Designing a minibinder for a Hydra splicing factor

The target is the protein annotated as splicing factor, arginine/serine-rich 19-like, from Hydra vulgaris, and the sequence used here may be just one domain of it. The site is a mostly helical surface, rich in lysine, together with a loop near the start of the chain.

Target sequence: MKERSENMGSSKPKSTDYLMRRAKVEEQMKRVLKVYFKNREITKEEYKNILKKAVPQVTLSDSPIIPAKIQSLMTKFVRKCKGQRLREDKKSTKTATKTATKTKKEFAEQQR

Starting binder, 89 residues long: NKEDEQMLFIIKQIYKFLKEVDEDEKKVAKKLKKSLRKAFRLLENKDKSFEIKKKDFRKEFKKLYKKFKGKDADDSLLFYIEELIFLLN

Backbone model:
Amino acid sequence: MKERSENMGSSKPKSTDYLMRRAKVEEQMKRVLKVYFKNREITKEEYKNILKKAVPQVTLSDSPIIPAKIQSLMTKFVRKCKGQRLREDKKSTKTATKTATKTKKEFAEQQR
Amino acid sequence: NKEDEQMLFIIKQIYKFLKEVDEDEKKVAKKLKKSLRKAFRLLENKDKSFEIKKKDFRKEFKKLYKKFKGKDADDSLLFYIEELIFLLN
């Protein structure tokens, strides 16, 4: 059972067990993240980046897939993204004008 | 066989992700769905022509993979397409 790909990228096929586990992980993580995305707590790019990081991390671990633990992990990633965005907004406000960034952001998203 | 079962599973996962593609991905998704349907039927029916068509499917999926990658598609979609391509070697 050498399910681990060593330092190879994509040269080896994944086992059936890996593929089934990954699909289950993806489904449970997407269920949680879609709520955060619909509530505007994360952007589409943040949604994609969280899955890109978290899915392999949990899939490769030997831990059981527990929905409550998946939810806690997704909440942690969302809080990290919000914290990073808040720091970026502070930087932007300091160097740019004190214009209401939220209003401009809404118009930019709506302009087309 | 086990590779056929893996390909059928992967094709099902790709279908799930293709339901929720971005607007600019819909044309590529339509082409991929069409090719996946053909491959799925041959695999499901254990059709001997699948072995003959393997190289053609692989070329088509590689082309579509590059298009999805260029559009920054969902990482899981890219993963499953790449795994399918590998199994078609």
């Amino acid at each position: 059972m050498k399910e681990r790909s060593e330092n190879m990228g994509s040269s080896k096929p994944k086992s059936t067990d890996y593929l089934m586990r990954r699909a289950k992980v993806e489904e449970q993580m997407k269920r949680v993240l879609k709520v955060y995305f619909k509530n505007r707590e994360i952007t589409k790019e943040e949604y994609k980046n969280i899955l890109k990081k978290a899915v392999p991390q949990v899939t490769l671990s030997d831990s059981p897939i527990i929905p409550a633990k998946i939810q806690s992990l997704m909440t942690k990633f969302v809080r990290k993204c919000k914290g990073q965005r808040l720091r970026e907004d502070k930087k932007s406000t300091k160097t740019a004008t004190k214009t209401a960034t939220k209003t401009k952001k809404e118009f930019a998203e709506q302009q087309r | 066989n086990k590779e056929d079962e893996q390909m059928l599973f992967i094709i099902k996962q790709i279908y799930k992700f293709l339901k929720e593609v971005d607007e600019d991905e819909k044309k590529v998704a339509k082409k991929l769905k069409k090719s996946l349907r053909k491959a799925f039927r041959l695999l499901e029916n254990k059709d001997k022509s699948f072995e003959i068509k393997k190289k053609d499917f692989r070329k088509e999926f590689k082309k579509l993979y590059k298009k999805f990658k260029g559009k920054d598609a969902d990482d899981s979609l890219l993963f499953y397409i790449e795994e399918l391509i590998f199994l078609l070697n």

Every structure and every statement about binding here comes from computation, with no laboratory measurement behind it.

The binder meets the target through helices 1 and 4 and through loop residues. Each round makes one or more replacements in the best design so far, called the incumbent, and is judged against it. At first the incumbent is the starting binder.

What happens when S76N puts an amide in binder helix 4? The variant is less likely to bind, by the model. S76 hydrogen-bonds to target E26, whereas the asparagine version cannot be placed reliably on the target. Asparagine can donate hydrogen bonds too, so its extra size or different geometry may be the difficulty. The serine stays.

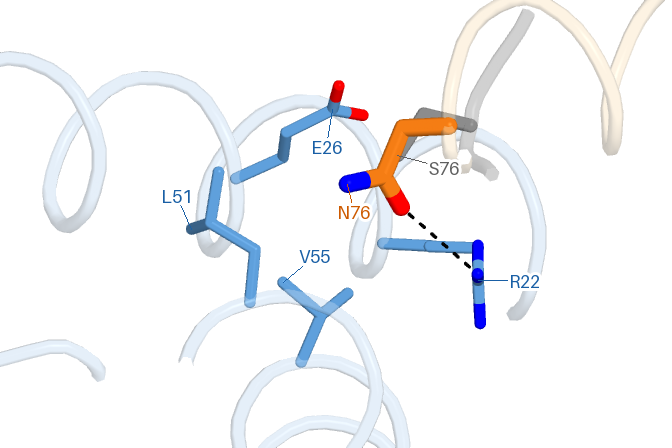
S76N beside target R22, E26, L51 and V55, with the old side chain in gray, the new one in orange and target residues in blue. Each close-up shows one of several predicted models, with close polar atoms joined by dashes; the text goes by what most predictions agree on, which may be fewer bonds.

How does K54R, which trades one positive side chain for another in binder helix 3, affect the design? It is predicted to destabilize the complex. K54 has no lasting contact with the target, yet with arginine the binder's position becomes uncertain. The contacts do not explain this, and the replacement is dropped.

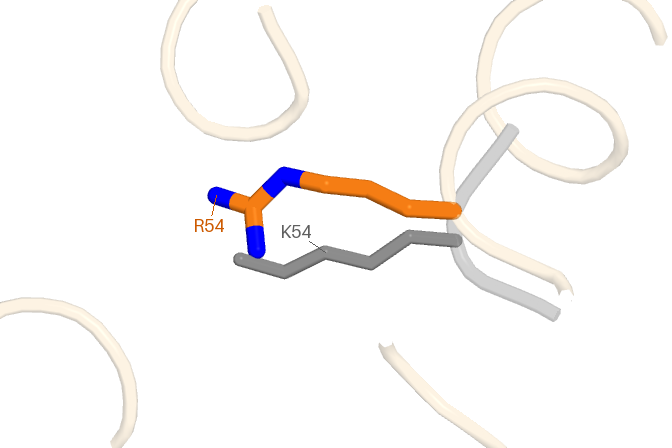
K54R, with no target residue near enough to be drawn.

What comes of making F9G in helix 1 and E83S in helix 4 together? By the model, this variant is far less likely to bind. In the incumbent, F9 rests against target L19 and M20, while E83 lies along target K14 and hydrogen-bonds to its backbone. The variant has no dependable bound arrangement. Glycine removes a hydrophobic ring and tends to weaken a helix, and serine has less reach than glutamate. Either could be responsible, and neither is kept.

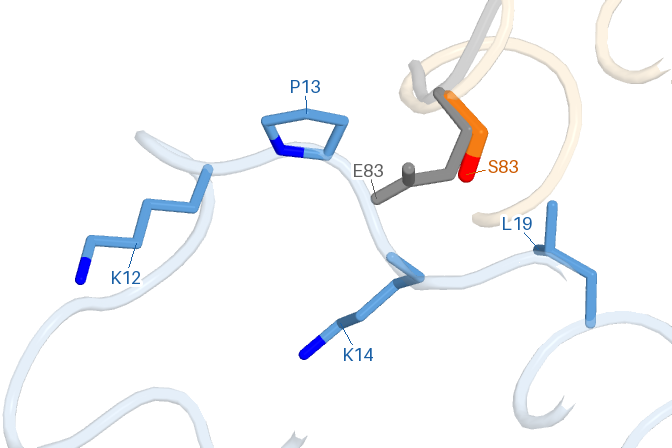
E83S near target K12, P13, K14 and L19, with the variant laid onto the earlier design's pose.

How does the binder loop respond to D22L? The replacement is predicted to destabilize the complex. D22 forms salt bridges with target K44 and K48. Leucine offers only hydrocarbon to these positive groups, which probably explains why the model no longer settles on a placement. The incumbent stands.

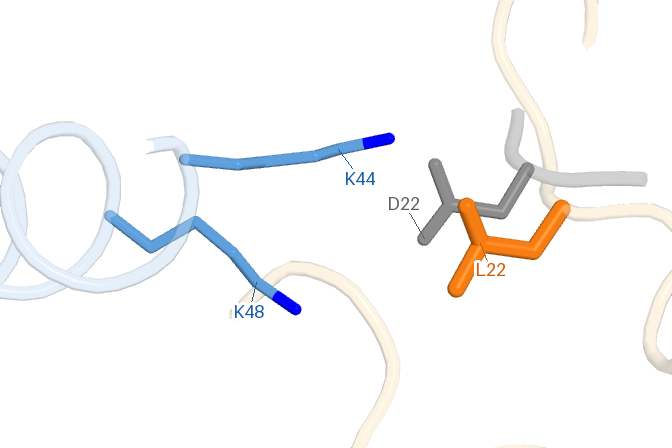
D22L next to target K44 and K48.

What is the effect of pairing F9A with F79L? A large destabilization of the complex is predicted. Binder F9 covers target L19 and M20, and F79, in helix 4, nestles among target K14, Y18, L19 and R22. With both rings gone, the docking is uncertain. Alanine and leucine are still nonpolar but may leave too little surface around L19. Their separate effects are unknown, and both are discarded.

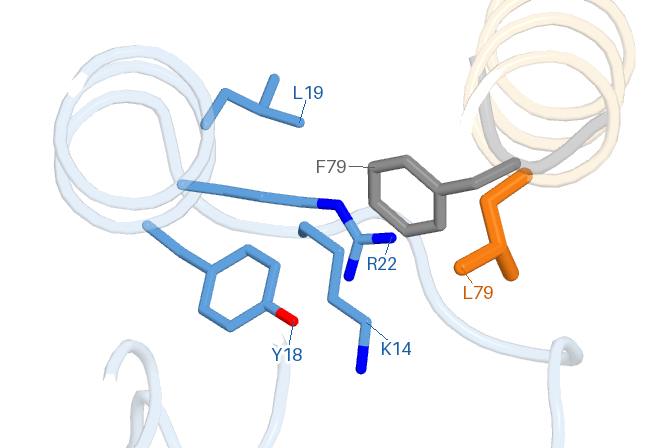
F79L among target K14, Y18, L19 and R22, with the variant superimposed on the earlier design's pose.

What does D22N do in the binder loop? It leaves the design less likely to bind, by the model. Asparagine is close to aspartate in shape but lacks the charge for salt bridges to target K44 and K48, and no clear binding arrangement emerges. Taken with the leucine result, this suggests that the position needs negative charge, which D22 continues to supply.

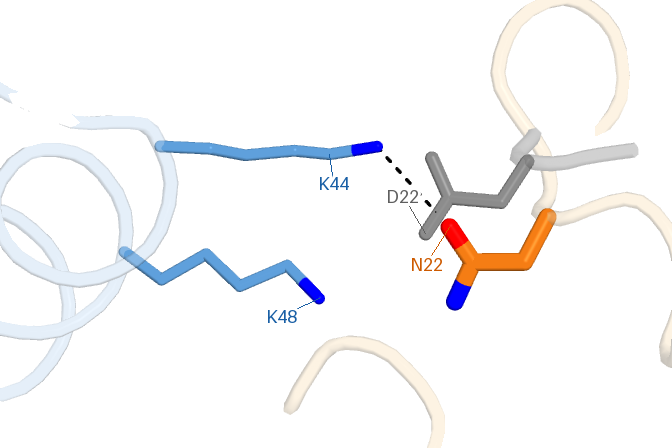
D22N next to target K44 and K48.

How does S76D fare in helix 4? It is predicted to destabilize the complex severely, and the binder's placement is in doubt. The serine hydroxyl can donate a hydrogen bond to target E26, while a charged aspartate cannot and would probably repel that glutamate. Like asparagine, it is also bulkier than serine. The replacement is set aside.

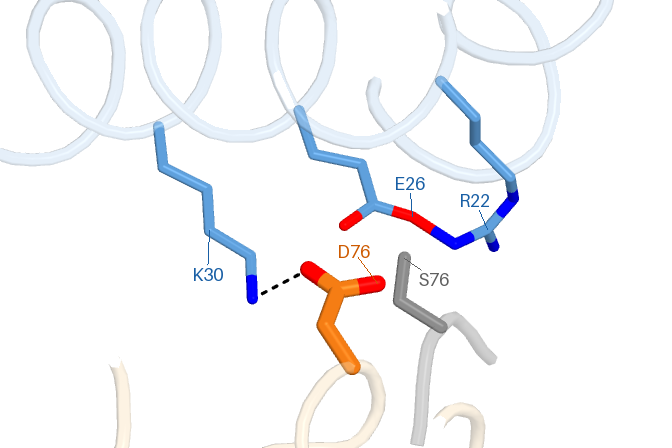
S76D with target R22, E26 and K30.

What follows from Q13R in binder helix 1? The variant is far more likely to bind, by the model. Q13 only grazes target A23. R13 lies against that alanine and forms salt bridges with target E26 and E27, and binder S76 also gains a hydrogen bond to target R22. Arginine seems well suited here because its long stem can cover a small nonpolar residue while its positive tip reaches an acidic patch on an otherwise largely basic surface. This design becomes the incumbent.

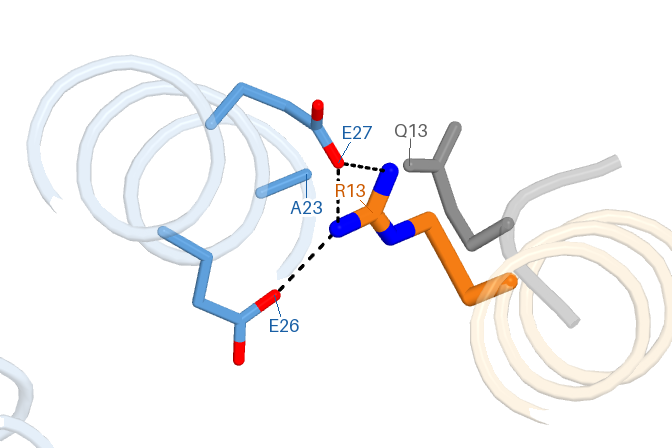
Q13R with target A23, E26 and E27.

With R13 in place, what does S76N do? The model makes this variant far less likely to bind than the new incumbent. S76 now hydrogen-bonds to both R22 and E26 of the target, and asparagine again leaves the binder without a well-defined position. The small hydroxyl, which can both donate and accept, appears to fit between these opposite charges in a way the amide does not. S76 is retained.

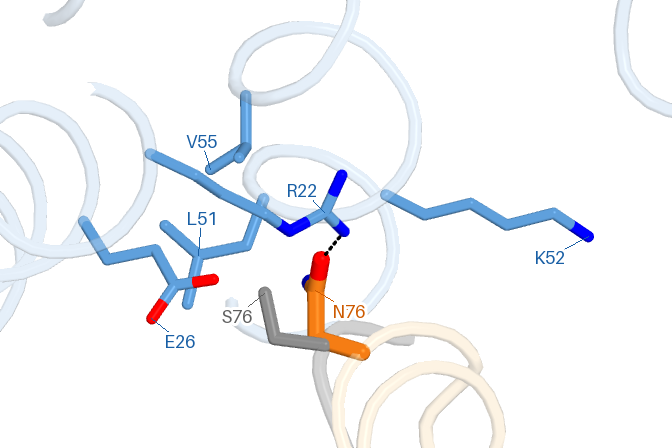
S76N in the design carrying R13, with target R22, E26, L51, K52 and V55.

What happens when F79W enlarges the aromatic ring in helix 4? The replacement is predicted to destabilize the complex greatly. Tryptophan touches the same target residues as phenylalanine (K14, Y18, L19 and R22), but the binder shifts. Binder Q6 loses its hydrogen bond to target T16, and binder E20 and D22 lose salt bridges to target K30 and K48, respectively. Binder D74 and D72 pick up salt bridges to those lysines, without rescuing the result. The larger ring probably fits only by displacing the rest of the interface, so F79 stays.

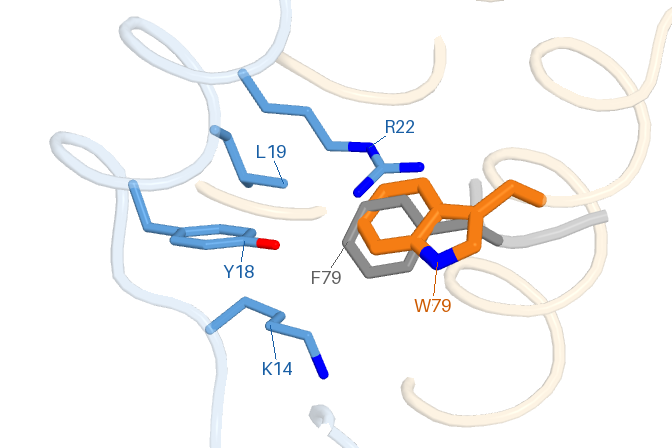
F79W among target K14, Y18, L19 and R22.

How does F86L, near the end of helix 4, change things? It is predicted to stabilize the complex. F86 leans on target M8, whereas L86 sits against target P13 in the same loop. Elsewhere, the backbone of binder D72 loses a hydrogen bond to target K48. Leucine may nest against the proline ring more comfortably than a rigid aromatic group can. The replacement joins R13 in the incumbent.

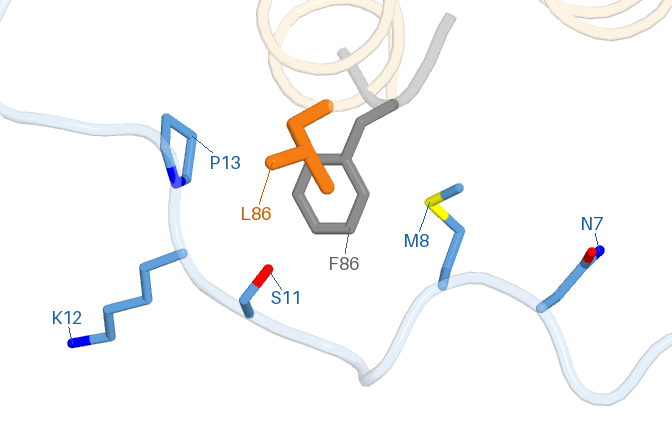
F86L beside target N7, M8, S11, K12 and P13.

What results from combining K66I in helix 3 with Y80E in helix 4? The pair makes the design far less likely to bind, by the model, and no trustworthy placement is found. Binder K66 has no regular partner on the target, but Y80 both lies against target E26 and hydrogen-bonds to it. Glutamate would remove the ring and bring negative charge to that acid. This is a plausible cause, though an effect of K66I cannot be excluded. Neither replacement goes forward.

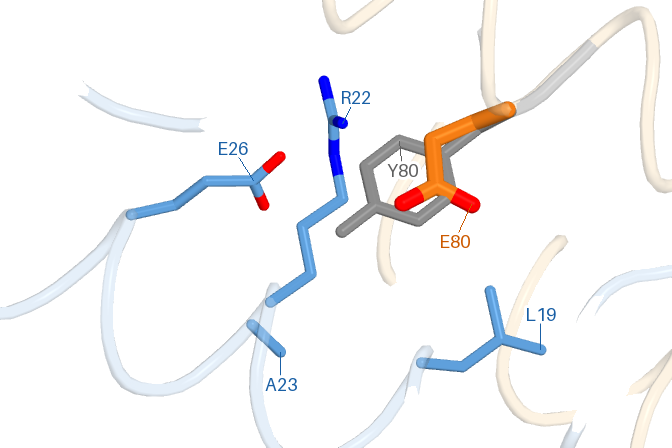
Y80E near target L19, R22, A23 and E26, with the variant laid onto the earlier design's pose.

What do F17N in helix 1 and D74E in a binder loop do together? They are predicted to stabilize the complex. In the incumbent, F17 rests on target E26 and D74 just brushes target K48. Both new residues engage target K30, N17 through a hydrogen bond and E74 through a salt bridge. Binder D75 also gains a salt bridge to target R22 and the D72 backbone regains its bond to target K48, while S76 loses its bond to R22. An amide and a longer acid plausibly suit the lysine's charged tip, but the credit cannot be divided between them. Both enter the incumbent.

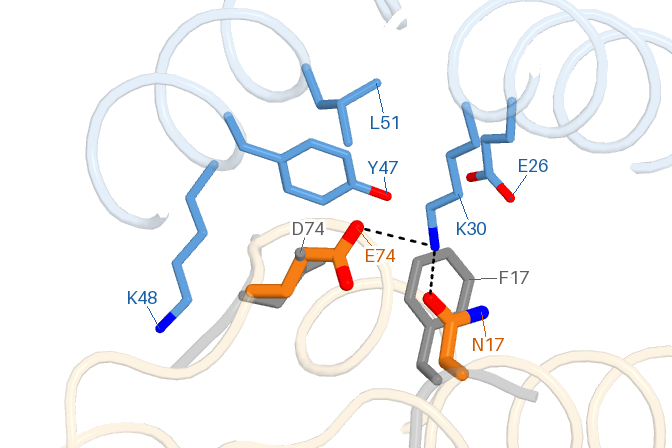
F17N and D74E with target E26, K30, Y47, K48 and L51.

What about K12N in helix 1 together with K38E in helix 2? The variant is about as likely to bind as the incumbent, by the model. Neither binder position holds a contact with the target before or after, which may be why the changes in charge matter so little. The pair is not adopted.

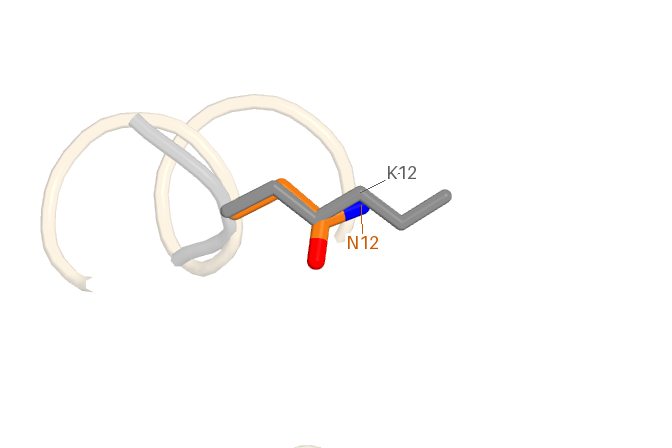
K12N, with no target residue within drawing distance.

How does Q6K play out in helix 1? The predicted stability of the complex is essentially unchanged. Like glutamine, lysine hydrogen-bonds to the backbone of target K14 and lies against target L19, and it also touches target T16. Either long side chain with a donor at its tip seems able to do this job. The incumbent keeps Q6.

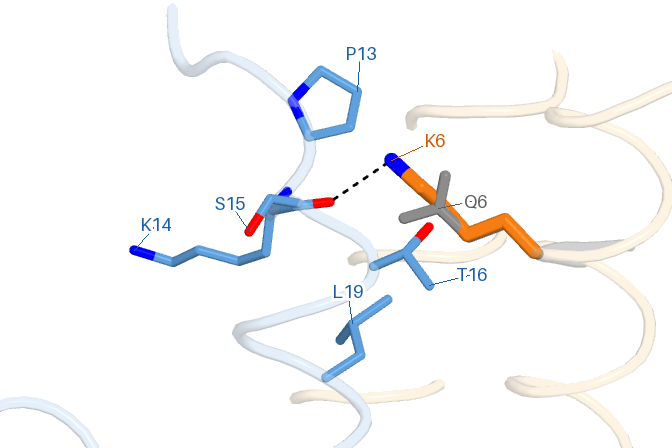
Q6K with target P13, K14, S15, T16 and L19.

What difference does L86M make in helix 4? By the model, binding is about equally likely. Methionine preserves leucine's contact with target P13 and extends to target K12, with no evident benefit. The loop appears to accept either nonaromatic hydrophobic side chain, and L86 remains.

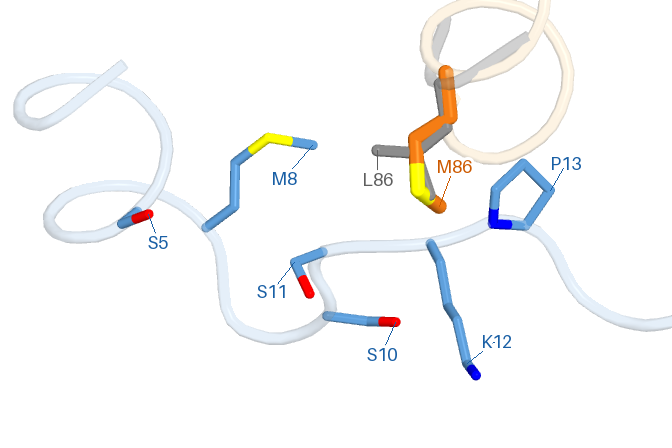
L86M beside target S5, M8, S10, S11, K12 and P13.

What happens when D72R reverses a charge in a binder loop? It is predicted to leave the complex about as stable as before. D72 sits close to the like charge of target E45. Arginine removes that pairing but forms no salt bridge. The backbone hydrogen bond to target K48 persists, and binder L86 gains a contact with target S11. The repulsion was perhaps weak to begin with, and D72 stays.

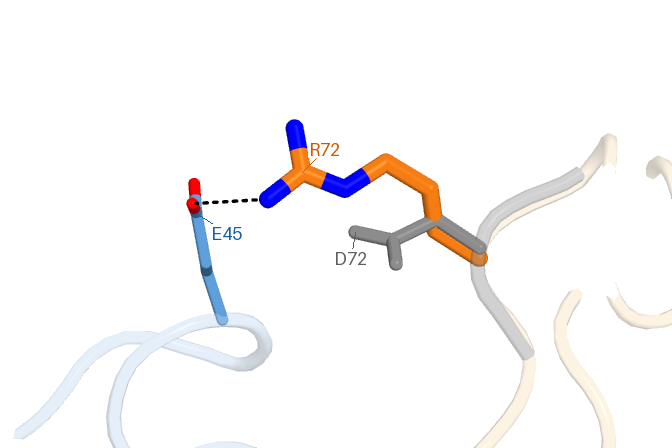
D72R near target E45.

The best design overall carries Q13R, F17N, D74E and F86L. By the model, it is far more likely to bind than the starting binder, and its interface is predicted with confidence.

Final sequence: NKEDEQMLFIIKRIYKNLKEVDEDEKKVAKKLKKSLRKAFRLLENKDKSFEIKKKDFRKEFKKLYKKFKGKDAEDSLLFYIEELILLLN

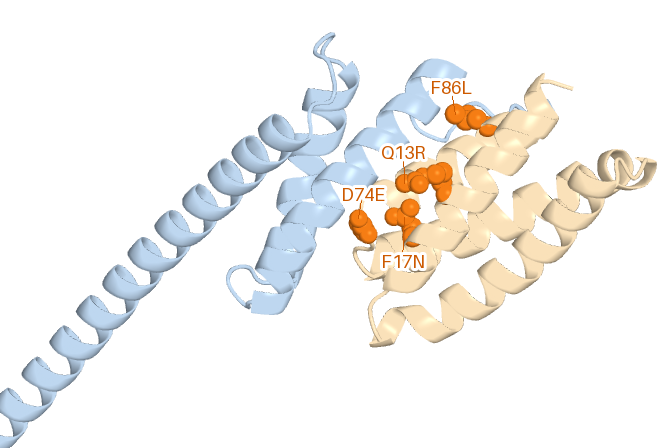
The whole final complex, with the target in pale blue, the binder in pale orange and the side chains that differ from the start as orange spheres.

The predictions favor a binder that matches each patch of this target in both charge and size. Around target E26, they favor arginine at binder position 13, which also reaches E27, and the small hydroxyl of serine at 76. The target's lysines call for acidic or polar partners: aspartate at 22 for K44 and K48, and asparagine at 17 with glutamate at 74 for K30, the latter two tested only as a pair. Near target L19, phenylalanine is preferred to tryptophan at 79, and against target P13, leucine or methionine serves at 86. F9, Y80 and E83 also carry the modelled interface and are worth keeping, although each was changed only alongside another residue.

The changes to avoid, according to the predictions, are neutralizing position 22, putting asparagine or aspartate at 76, enlarging the ring at 79, and shrinking 9 and 79 together. New negative charge beside target E26 also looks unfavorable. Positions 6, 12, 38 and 72 tolerate the replacements tried, but K54R shows that even a conservative change away from the contacts can lower predicted binding.